# Interface preferences of a nanobody designed against a putative transaldolase

The target is a putative transaldolase from Parachlamydiaceae, possibly a single domain of it.

Target sequence: MDIWLDTTNVKTIQKAVRVGILSGVTTNPSLLAHNKKDVEKTLEDLLHHQEGPVTVQVVADDTHEMLQQGQMLYSFSNRIIVKVPITKNGLEAIHLLVRQGIPTMATVVFHPRQALMAALAGANYVAPYISRIEKMGKDPWEMLNSMTTIFQHYRLQTKILGASLSSIEQVVKCAEIGIYGVTLKDEIFEKMIEDNPATLEGVHQFSEDWKKASSSLFSS

Starting nanobody, numbered sequentially along the chain: EVQLVESGGGLVQPGGSLRLSCVGSGRNVNEMTFGWYRQAPGQEPEFLARIGKSGRTRYADSVKGRFTISRDLAKSTVYLQMDYLKPEDTAVYYCNAFSLASLKPAWGQGTQVTVSS

Predicted starting complex, target first:
């Protein structure tokens, strides 16, 4: 499983890089709007502080404007993956971007049919919104299983990147299903790496046992 | 508002060279990223090259090694030098200027390049 971060926070990115588990960074218009004074510097920082791709979402609704925006975004760096909402026009824009060799991620995905059509159009990634699907009263795990089955059956190369995760249990469930990876907000990433009290207790006990053995060996 | 005027298009033989110019005017034009694109009839625009405010360049694989983008800040002008031209390079060539903050590019009117014997 690959771990991405859904953040513009360089400190969280640096922490994930130090533990050697970061595969890339996702953004969205809401995240970038917090630093709207210098979006270009934000993007440069995200590219500088890790070696994986960075996603940036088009904001236009029209196919040709989405294509134009995707081309402009990708012109900034070949590590950019263009995020496109999986609307009717977005599906067309994905196809056009793919024809020009520009990597894409279909986002705002709520149904296996959207993932299937994005994959057939040549998207490199699809981003299903796990907690938002659950809040709609639907089963996100049934959806992920369906997407995985379809992609395996037809040998589709599109990678499923789980998004909108609100607990470590959801992250573990994604891993059990076997999707390509997940993108984590800062809070969920921190919970994934936080110390378990039982682990700390075990480490303390081992340290005390070693100290007792050392005292016996060196007591005169 | 930023305004862009392309020039330098025309008819050229295969293997020939051509230099396009894009003259920008308006507030903060020298702080913007400029790109060159082309569009053949019935097709979507294709990205060719860009140059950022720092001078960093990037090229599409289809033109890398044949096309060179440059800028003259004193003249607020961006150039596209096109070498070893092929019939497939026939298109209307457009420059644009944009920033990630606005996401609304300014476009020029386009200049026709025709590569034919």
């Amino acid at each position: 499983m690959d771990i991405w971060l859904d953040t513009t926070n360089v400190k969280t990115i640096q922490k994930a890089v130090r533990v050697g588990i970061l595969s890339g960074v996702t953004t969205n218009p809401s995240l970038l709007a917090h630093n709207k004074k210098d979006v270009e510097k934000t993007l440069e920082d995200l590219l500088h502080h890790q070696e994986g791709p960075v996603t940036v979402q088009v904001v236009a609704d029209d196919t040709h404007e989405m294509l134009q925006q995707g081309q402009m975004l990708y012109s900034f760096s070949n590590r950019i993956i263009v995020k496109v909402p999986i609307t009717k026009n977005g599906l067309e824009a994905i196809h056009l971007l793919v024809r020009q060799g520009i990597p894409t991620m279909a986002t705002v995905v709520f149904h296996p049919r959207q993932a299937l059509m994005a994959a057939l159009a040549g998207a490199n990634y699809v981003a299903p919104y796990i907690s938002r699907i659950e809040k709609m009263g639907k089963d996100p795990w049934e959806m992920l299983n369906s997407m995985t089955t379809i992609f395996q059956h037809y040998r589709l190369q599109t990678k499923i990147l789980g998004a909108s995760l609100s607990s470590i249990e959801q992250v573990v469930k994604c891993a059990e299903i076997g999707i390509y990876g997940v993108t984590l907000k800062d809070e969920i990433f921190e919970k994934m790496i936080e110390d378990n009290p039982a682990t700390l207790e075990g480490v303390h006990q081992f340290s005390e046992d070693w100290k007792k053995a050392s005292s016996s060996l060196f007591s005169s | 508002e930023v305004q862009l005027v392309e020039s330098g298009g025309g008819l050229v033989q295969p293997g020939g060279s051509l230099r396009l110019s894009c003259v920008g005017s308006g507030r903060n034009v020298n702080e913007m990223t400029f790109g060159w694109y082309r569009q053949a009839p019935g097709q979507e625009p294709e990205f060719l090259a860009r140059i950022g405010k720092s001078g960093r360049t990037r090229y599409a694989d289809s033109v890398k090694g044949r096309f060179t983008i440059s800028r003259d800040l004193a003249k607020s002008t961006v150039y596209l030098q096109m070498d070893y031209l092929k019939p497939e390079d026939t298109a209307v060539y457009y420059c644009n200027a944009f920033s990630l903050a606005s996401l609304k590019p300014a476009w020029g009117q386009g200049t026709q390049v025709t590569v034919s014997s």

All structures and effects on binding described here are computed predictions, plausible estimates rather than measurements.

## The CDR3 and CDR1 loops

The first mutant carries glycine in place of Pro105, in the binder's CDR3, and when it comes to this mutation, predicted binding gets better. The proline rests against target Met72, whereas the glycine has no stable partner. Contacts appear elsewhere instead: binder Tyr37 meets target Met72, binder Leu100 reaches target Leu43, and the backbone of binder Leu103 hydrogen-bonds to target Gln69. Removing the rigid proline ring may let the loop settle more closely against the target's helices. Gly105 is carried forward.

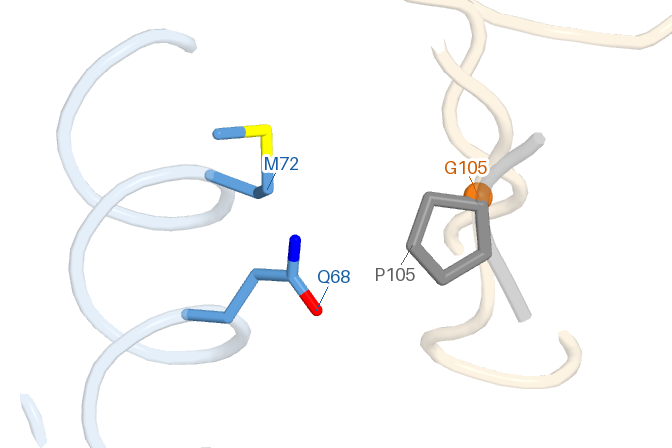
Glycine in place of Pro105 near target Gln68 and Met72, with the old side chain in gray, the new residue in orange and the target's residues in blue. In every panel, a dashed line is a polar contact in that particular model; the description keeps to bonds found in a majority of the models.

The mutant with serine in place of Thr33, in CDR1, shows far better predicted binding. Threonine only grazes target Glu40, while serine lies against target Phe76. Both residues carry a hydroxyl, so the likely explanation is that threonine's extra methyl group hinders a close approach to the aromatic ring. Ser33 joins Gly105 in the best design so far.

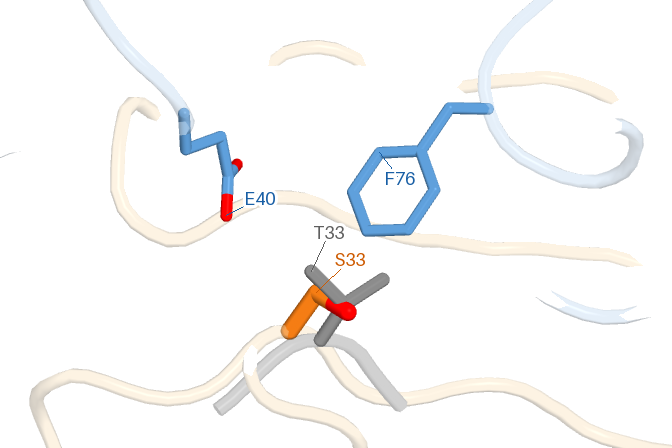
Serine in place of Thr33, with target Glu40 and Phe76.

## CDR2 and the surroundings of target Phe76

As a variant of the best design so far, the mutant with histidine in place of Gly52 is predicted to be a far weaker binder. This CDR2 glycine hardly reaches target Glu40, whereas histidine contacts target Phe76 and hydrogen-bonds to its backbone. The backbone of binder Ser54 also gains a bond to Glu40. However, binder Ser33, Arg50 and Phe98 all lose their packing against Phe76, which suggests that the imidazole ring displaces a better arrangement. The mutation is discarded.

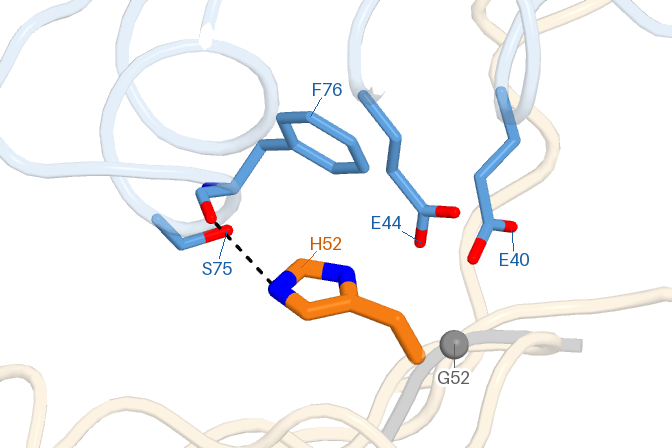
Histidine in place of Gly52, with target Glu40, Glu44, Ser75 and Phe76.

What threonine in place of Gly52 and asparagine in place of Arg58 do together is boost predicted binding. Thr52 fits against target Glu40 and Phe76 and forms a hydrogen bond to target Glu44, a role well suited to a small side chain with both a methyl and a hydroxyl. Further along CDR2, Arg58 bonds to the backbone of target Tyr74 and Ser75 and lies along Ser75, Ser77 and Asn78. The shorter asparagine keeps the Ser75 bond and touches Phe76 instead. Neither mutation can be credited alone, and both are carried forward.

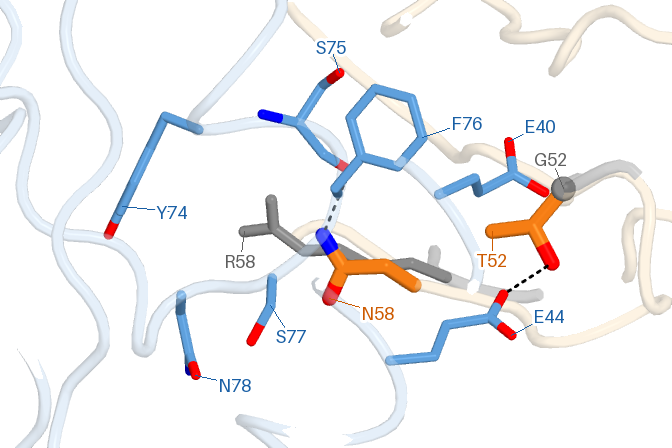
Threonine in place of Gly52 and asparagine in place of Arg58, with target Glu40, Glu44 and Tyr74 through Asn78.

Introduce glutamine in place of Asn58 and the result is a decline in predicted binding. The amide is retained, but the residue gives up its bond to the target's Ser75 backbone and its contact with Phe76, moving to the target's loop residues Ser77 and Asn78. Binder Thr52 also loses its packing against target Glu40. New contacts from binder Asn96 to target Met72 and from binder Leu100 to target Leu43 appear not to compensate. One extra methylene probably carries the amide past its partner, and Asn58 stays.

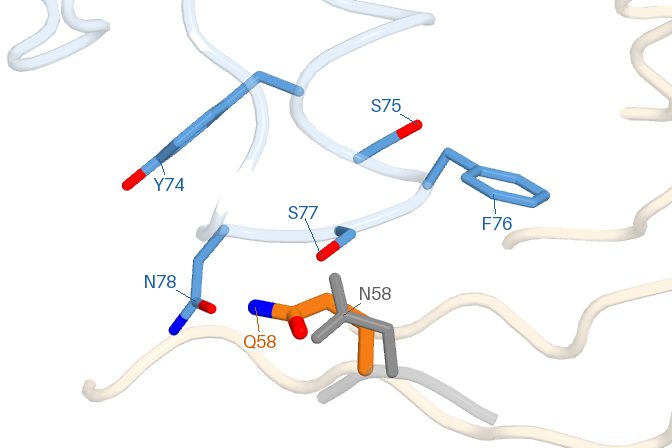
Glutamine in place of Asn58, beside target Tyr74 through Asn78.

## CDR3 and its neighbours over target Met72 and Phe76

With leucine in place of Phe98, in CDR3, the binder is expected to bind the target far less avidly. Phenylalanine spans target Met72 and Phe76, but leucine reaches only Met72. Binder Tyr37 and Trp107 also lose Met72, and binder Thr52 loses target Glu40, although binder Asn58 and Leu103 pick up target Ser77 and Leu73, respectively. Hydrophobicity alone seems insufficient here, where a broad ring can bridge two target side chains. Phe98 is retained.

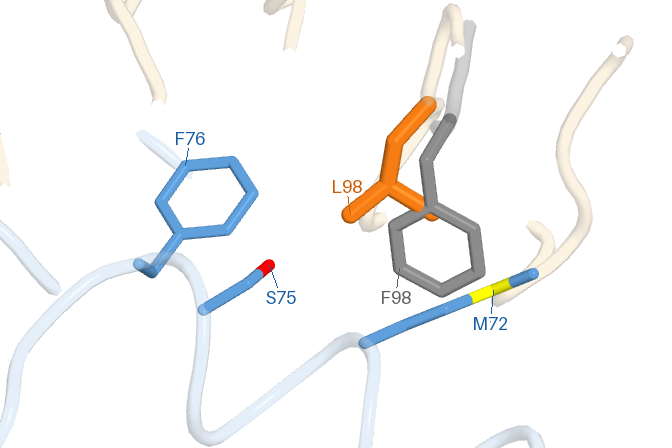
Leucine in place of Phe98, with target Met72, Ser75 and Phe76.

When it comes to leucine in place of Arg56 combined with leucine in place of Phe98, predicted binding gets worse. In CDR2, position 56 trades a hydrogen bond to the target's Phe76 backbone for packing against target Glu44. Leu98 again holds only Met72, while binder Ser33 and Arg50 lose Phe76 and binder Tyr37 loses Met72. The decline is smaller than with Leu98 alone, so Leu56 may offset some of the damage, though the contacts do not make clear how. Neither mutation is kept.

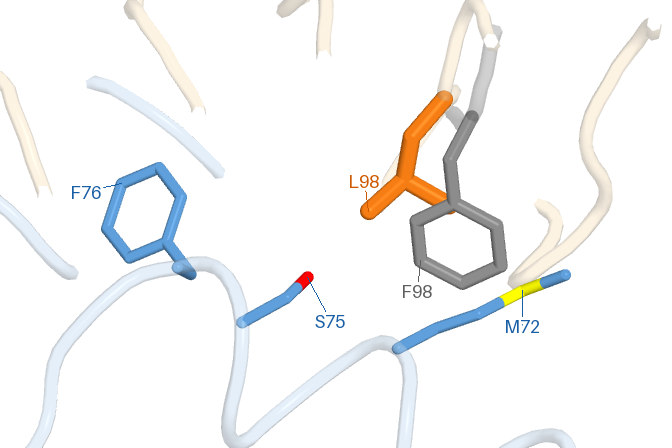
Leucine in place of Phe98 in the double mutant, with target Met72, Ser75 and Phe76.

The mutant with lysine in place of Ser33 and asparagine in place of Ser54 shows far poorer predicted binding. In the best design so far, Ser33 touches target Phe76 and Ser54, in CDR2, hydrogen-bonds to target Glu44. The mutant cannot be placed reliably on the target, so its contacts are unknown. A long, charged lysine could be hard to accommodate where even threonine fares worse than serine, but the two mutations cannot be separated. Both serines remain.

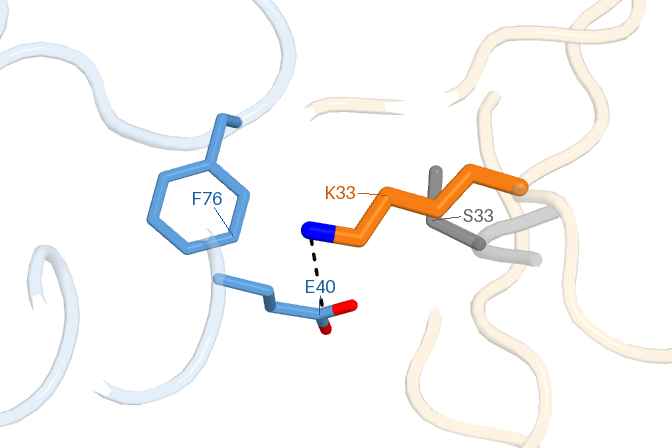
Lysine in place of Ser33, with target Glu40 and Phe76.

As a variant of the best design so far, the mutant with leucine in place of Ser33 and glycine in place of Phe98 is predicted to be a much weaker binder. Leu33 still meets target Phe76, but Gly98 loses that residue and only brushes Met72. Binder Tyr37 parts from Met72, binder Asn58 parts from Phe76, and binder Thr52 switches its hydrogen bond from target Glu44 to Glu40. A gap left by the missing ring is a plausible cause, although Leu33 may contribute. The pair is set aside.

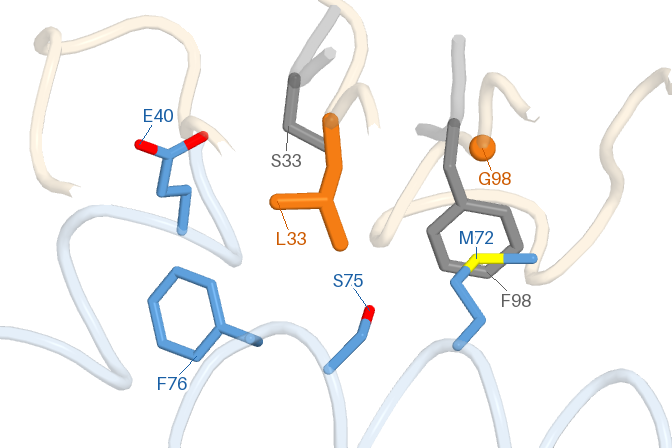
Leucine in place of Ser33 and glycine in place of Phe98, with target Glu40, Met72, Ser75 and Phe76.

What threonine in place of Leu103 does is reduce predicted binding. This CDR3 leucine nestles against target Val59 and Gln69, both of which threonine scarcely reaches. The shorter, more polar side chain presumably covers this patch less well, so Leu103 is kept.

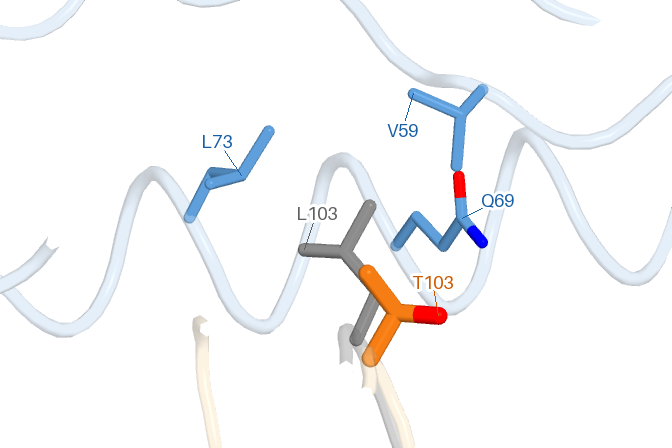
Threonine in place of Leu103, with target Val59, Gln69 and Leu73.

Introduce valine in place of Phe98 and what follows is a large decline in predicted binding. Like leucine, valine keeps target Met72 but loses Phe76. Binder Tyr37 again leaves Met72 and binder Leu100 leaves target Val39, while binder Leu103 gains target Leu73. This supports the inference that a smaller aliphatic group cannot stand in for the ring, and the mutation is dropped.

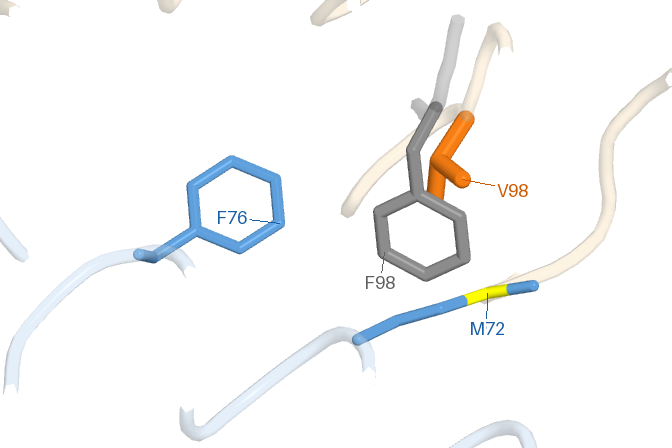
Valine in place of Phe98, with target Met72 and Phe76.

## CDR2 beside target Glu40 and Glu44

With phenylalanine in place of Thr52 and glutamine in place of Asn58, the binder is expected to bind much less avidly. Phe52 touches target Phe76 but gives up threonine's contacts with Glu40 and Glu44. Gln58 keeps the bond to the target's Ser75 backbone this time, yet loses Phe76. Despite some new contacts from binder Ser54 and Leu103, binder Ser33 is separated from Phe76, and target Ser75 loses its packing with binder Phe47 and its hydrogen bond with binder Arg50. The decline exceeds that with Gln58 alone, suggesting that Phe52 adds a cost of its own. Neither mutation is adopted.

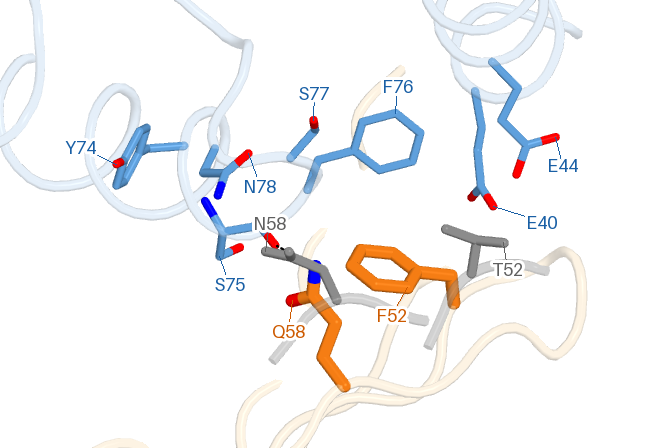
Phenylalanine in place of Thr52 and glutamine in place of Asn58, with target Glu40, Glu44 and Tyr74 through Asn78.

When it comes to tyrosine in place of Thr52, predicted binding gets worse. Tyrosine preserves the packing against target Glu40 and Phe76 but exchanges the Glu44 hydrogen bond for one to the target's Ser75 backbone. Binder Ser54 and Leu103 gain bonds to target Glu40 and Gln69, respectively, while binder Ser33, Tyr37 and Phe47 lose their packing contacts. Histidine, phenylalanine and tyrosine at position 52 all separate Ser33 from Phe76, which points to crowding by a ring. Thr52 stays.

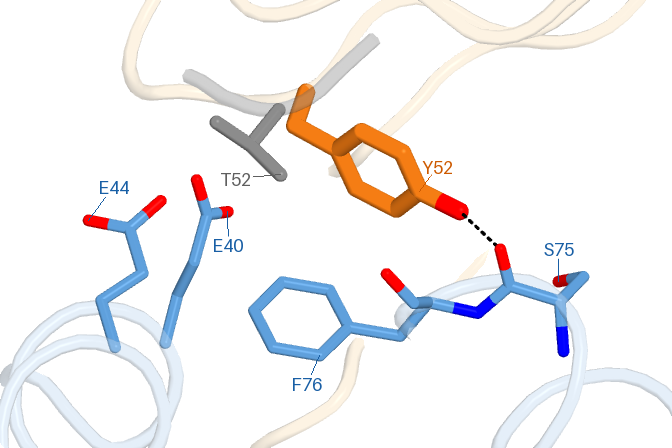
Tyrosine in place of Thr52, with target Glu40, Glu44, Ser75 and Phe76.

## The base of CDR3

The mutant with asparagine in place of Phe98 shows far poorer predicted binding. No dependable bound arrangement emerges, so there are no new contacts to compare. A small polar amide is presumably a poor match for the nonpolar side chains of target Met72 and Phe76, which the ring covers. The best design so far is unchanged.

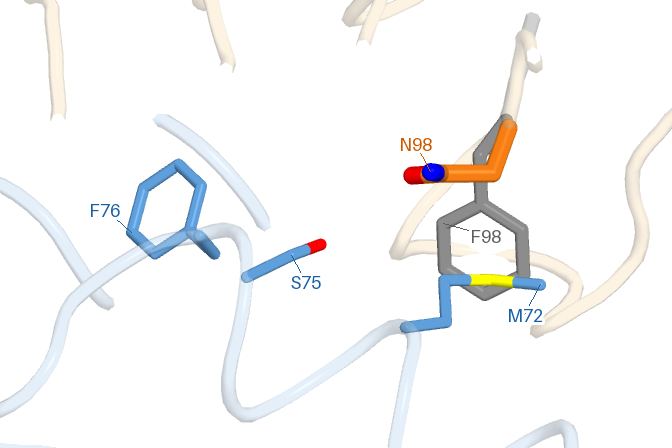
Asparagine in place of Phe98, with target Met72, Ser75 and Phe76.

As a variant of the best design so far, the mutant with leucine in place of Asn96 and asparagine in place of Phe98 is predicted to be a far weaker binder. Asn96 makes only a glancing contact with target Met72, whereas Phe98 engages both Met72 and Phe76. The mutant's position on the target is again uncertain. Leu96 evidently does not make up for the lost ring, its effect alone is unknown, and neither mutation is kept.

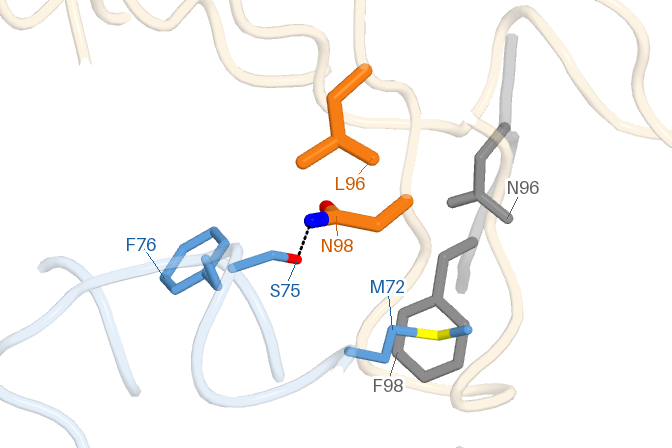
Leucine in place of Asn96 and asparagine in place of Phe98, with target Met72, Ser75 and Phe76.

## The interface as a whole

The best design overall carries Ser33, Thr52, Asn58 and Gly105. It is predicted to bind far better than the starting nanobody, and its interface is modelled with confidence.

Final sequence: EVQLVESGGGLVQPGGSLRLSCVGSGRNVNEMSFGWYRQAPGQEPEFLARITKSGRTNYADSVKGRFTISRDLAKSTVYLQMDYLKPEDTAVYYCNAFSLASLKGAWGQGTQVTVSS

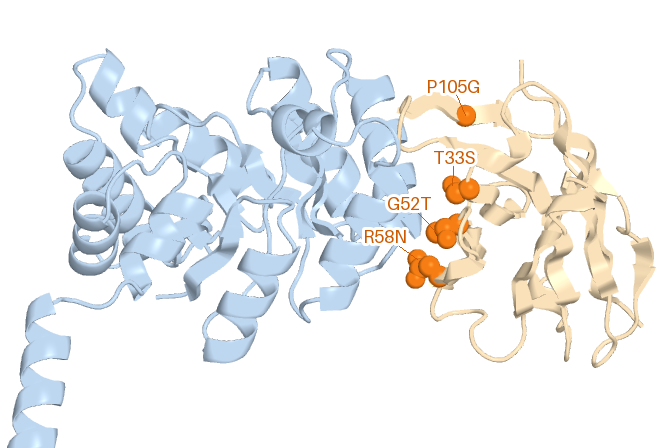
The whole final complex, with the target in pale blue, the binder in pale orange and the side chains that differ from the start as orange spheres.

The predictions favor a binder that surrounds target Phe76 and Met72. The binder's aromatic Phe98 bridges the two, with Tyr37 and Trp107 joining it at Met72, and Ser33, Arg50, Thr52, Asn58 and Leu100 closing around Phe76. Small polar residues suit the binder's CDR1 and CDR2: serine at 33, hydroxyl-bearing side chains at 52 and 54 that bond to target Glu44, and a short amide at 58 that bonds to the target's Ser75 backbone. In CDR3, the predictions prefer leucine at 103, reaching target Val59 and Gln69, and glycine over proline at 105.

They disfavor smaller or polar replacements for binder Phe98, rings at position 52, the longer amide at 58, and threonine at 33 or 103. More generally, they suggest avoiding a side chain that gains contacts of its own while costing its neighbours their hold on target Phe76.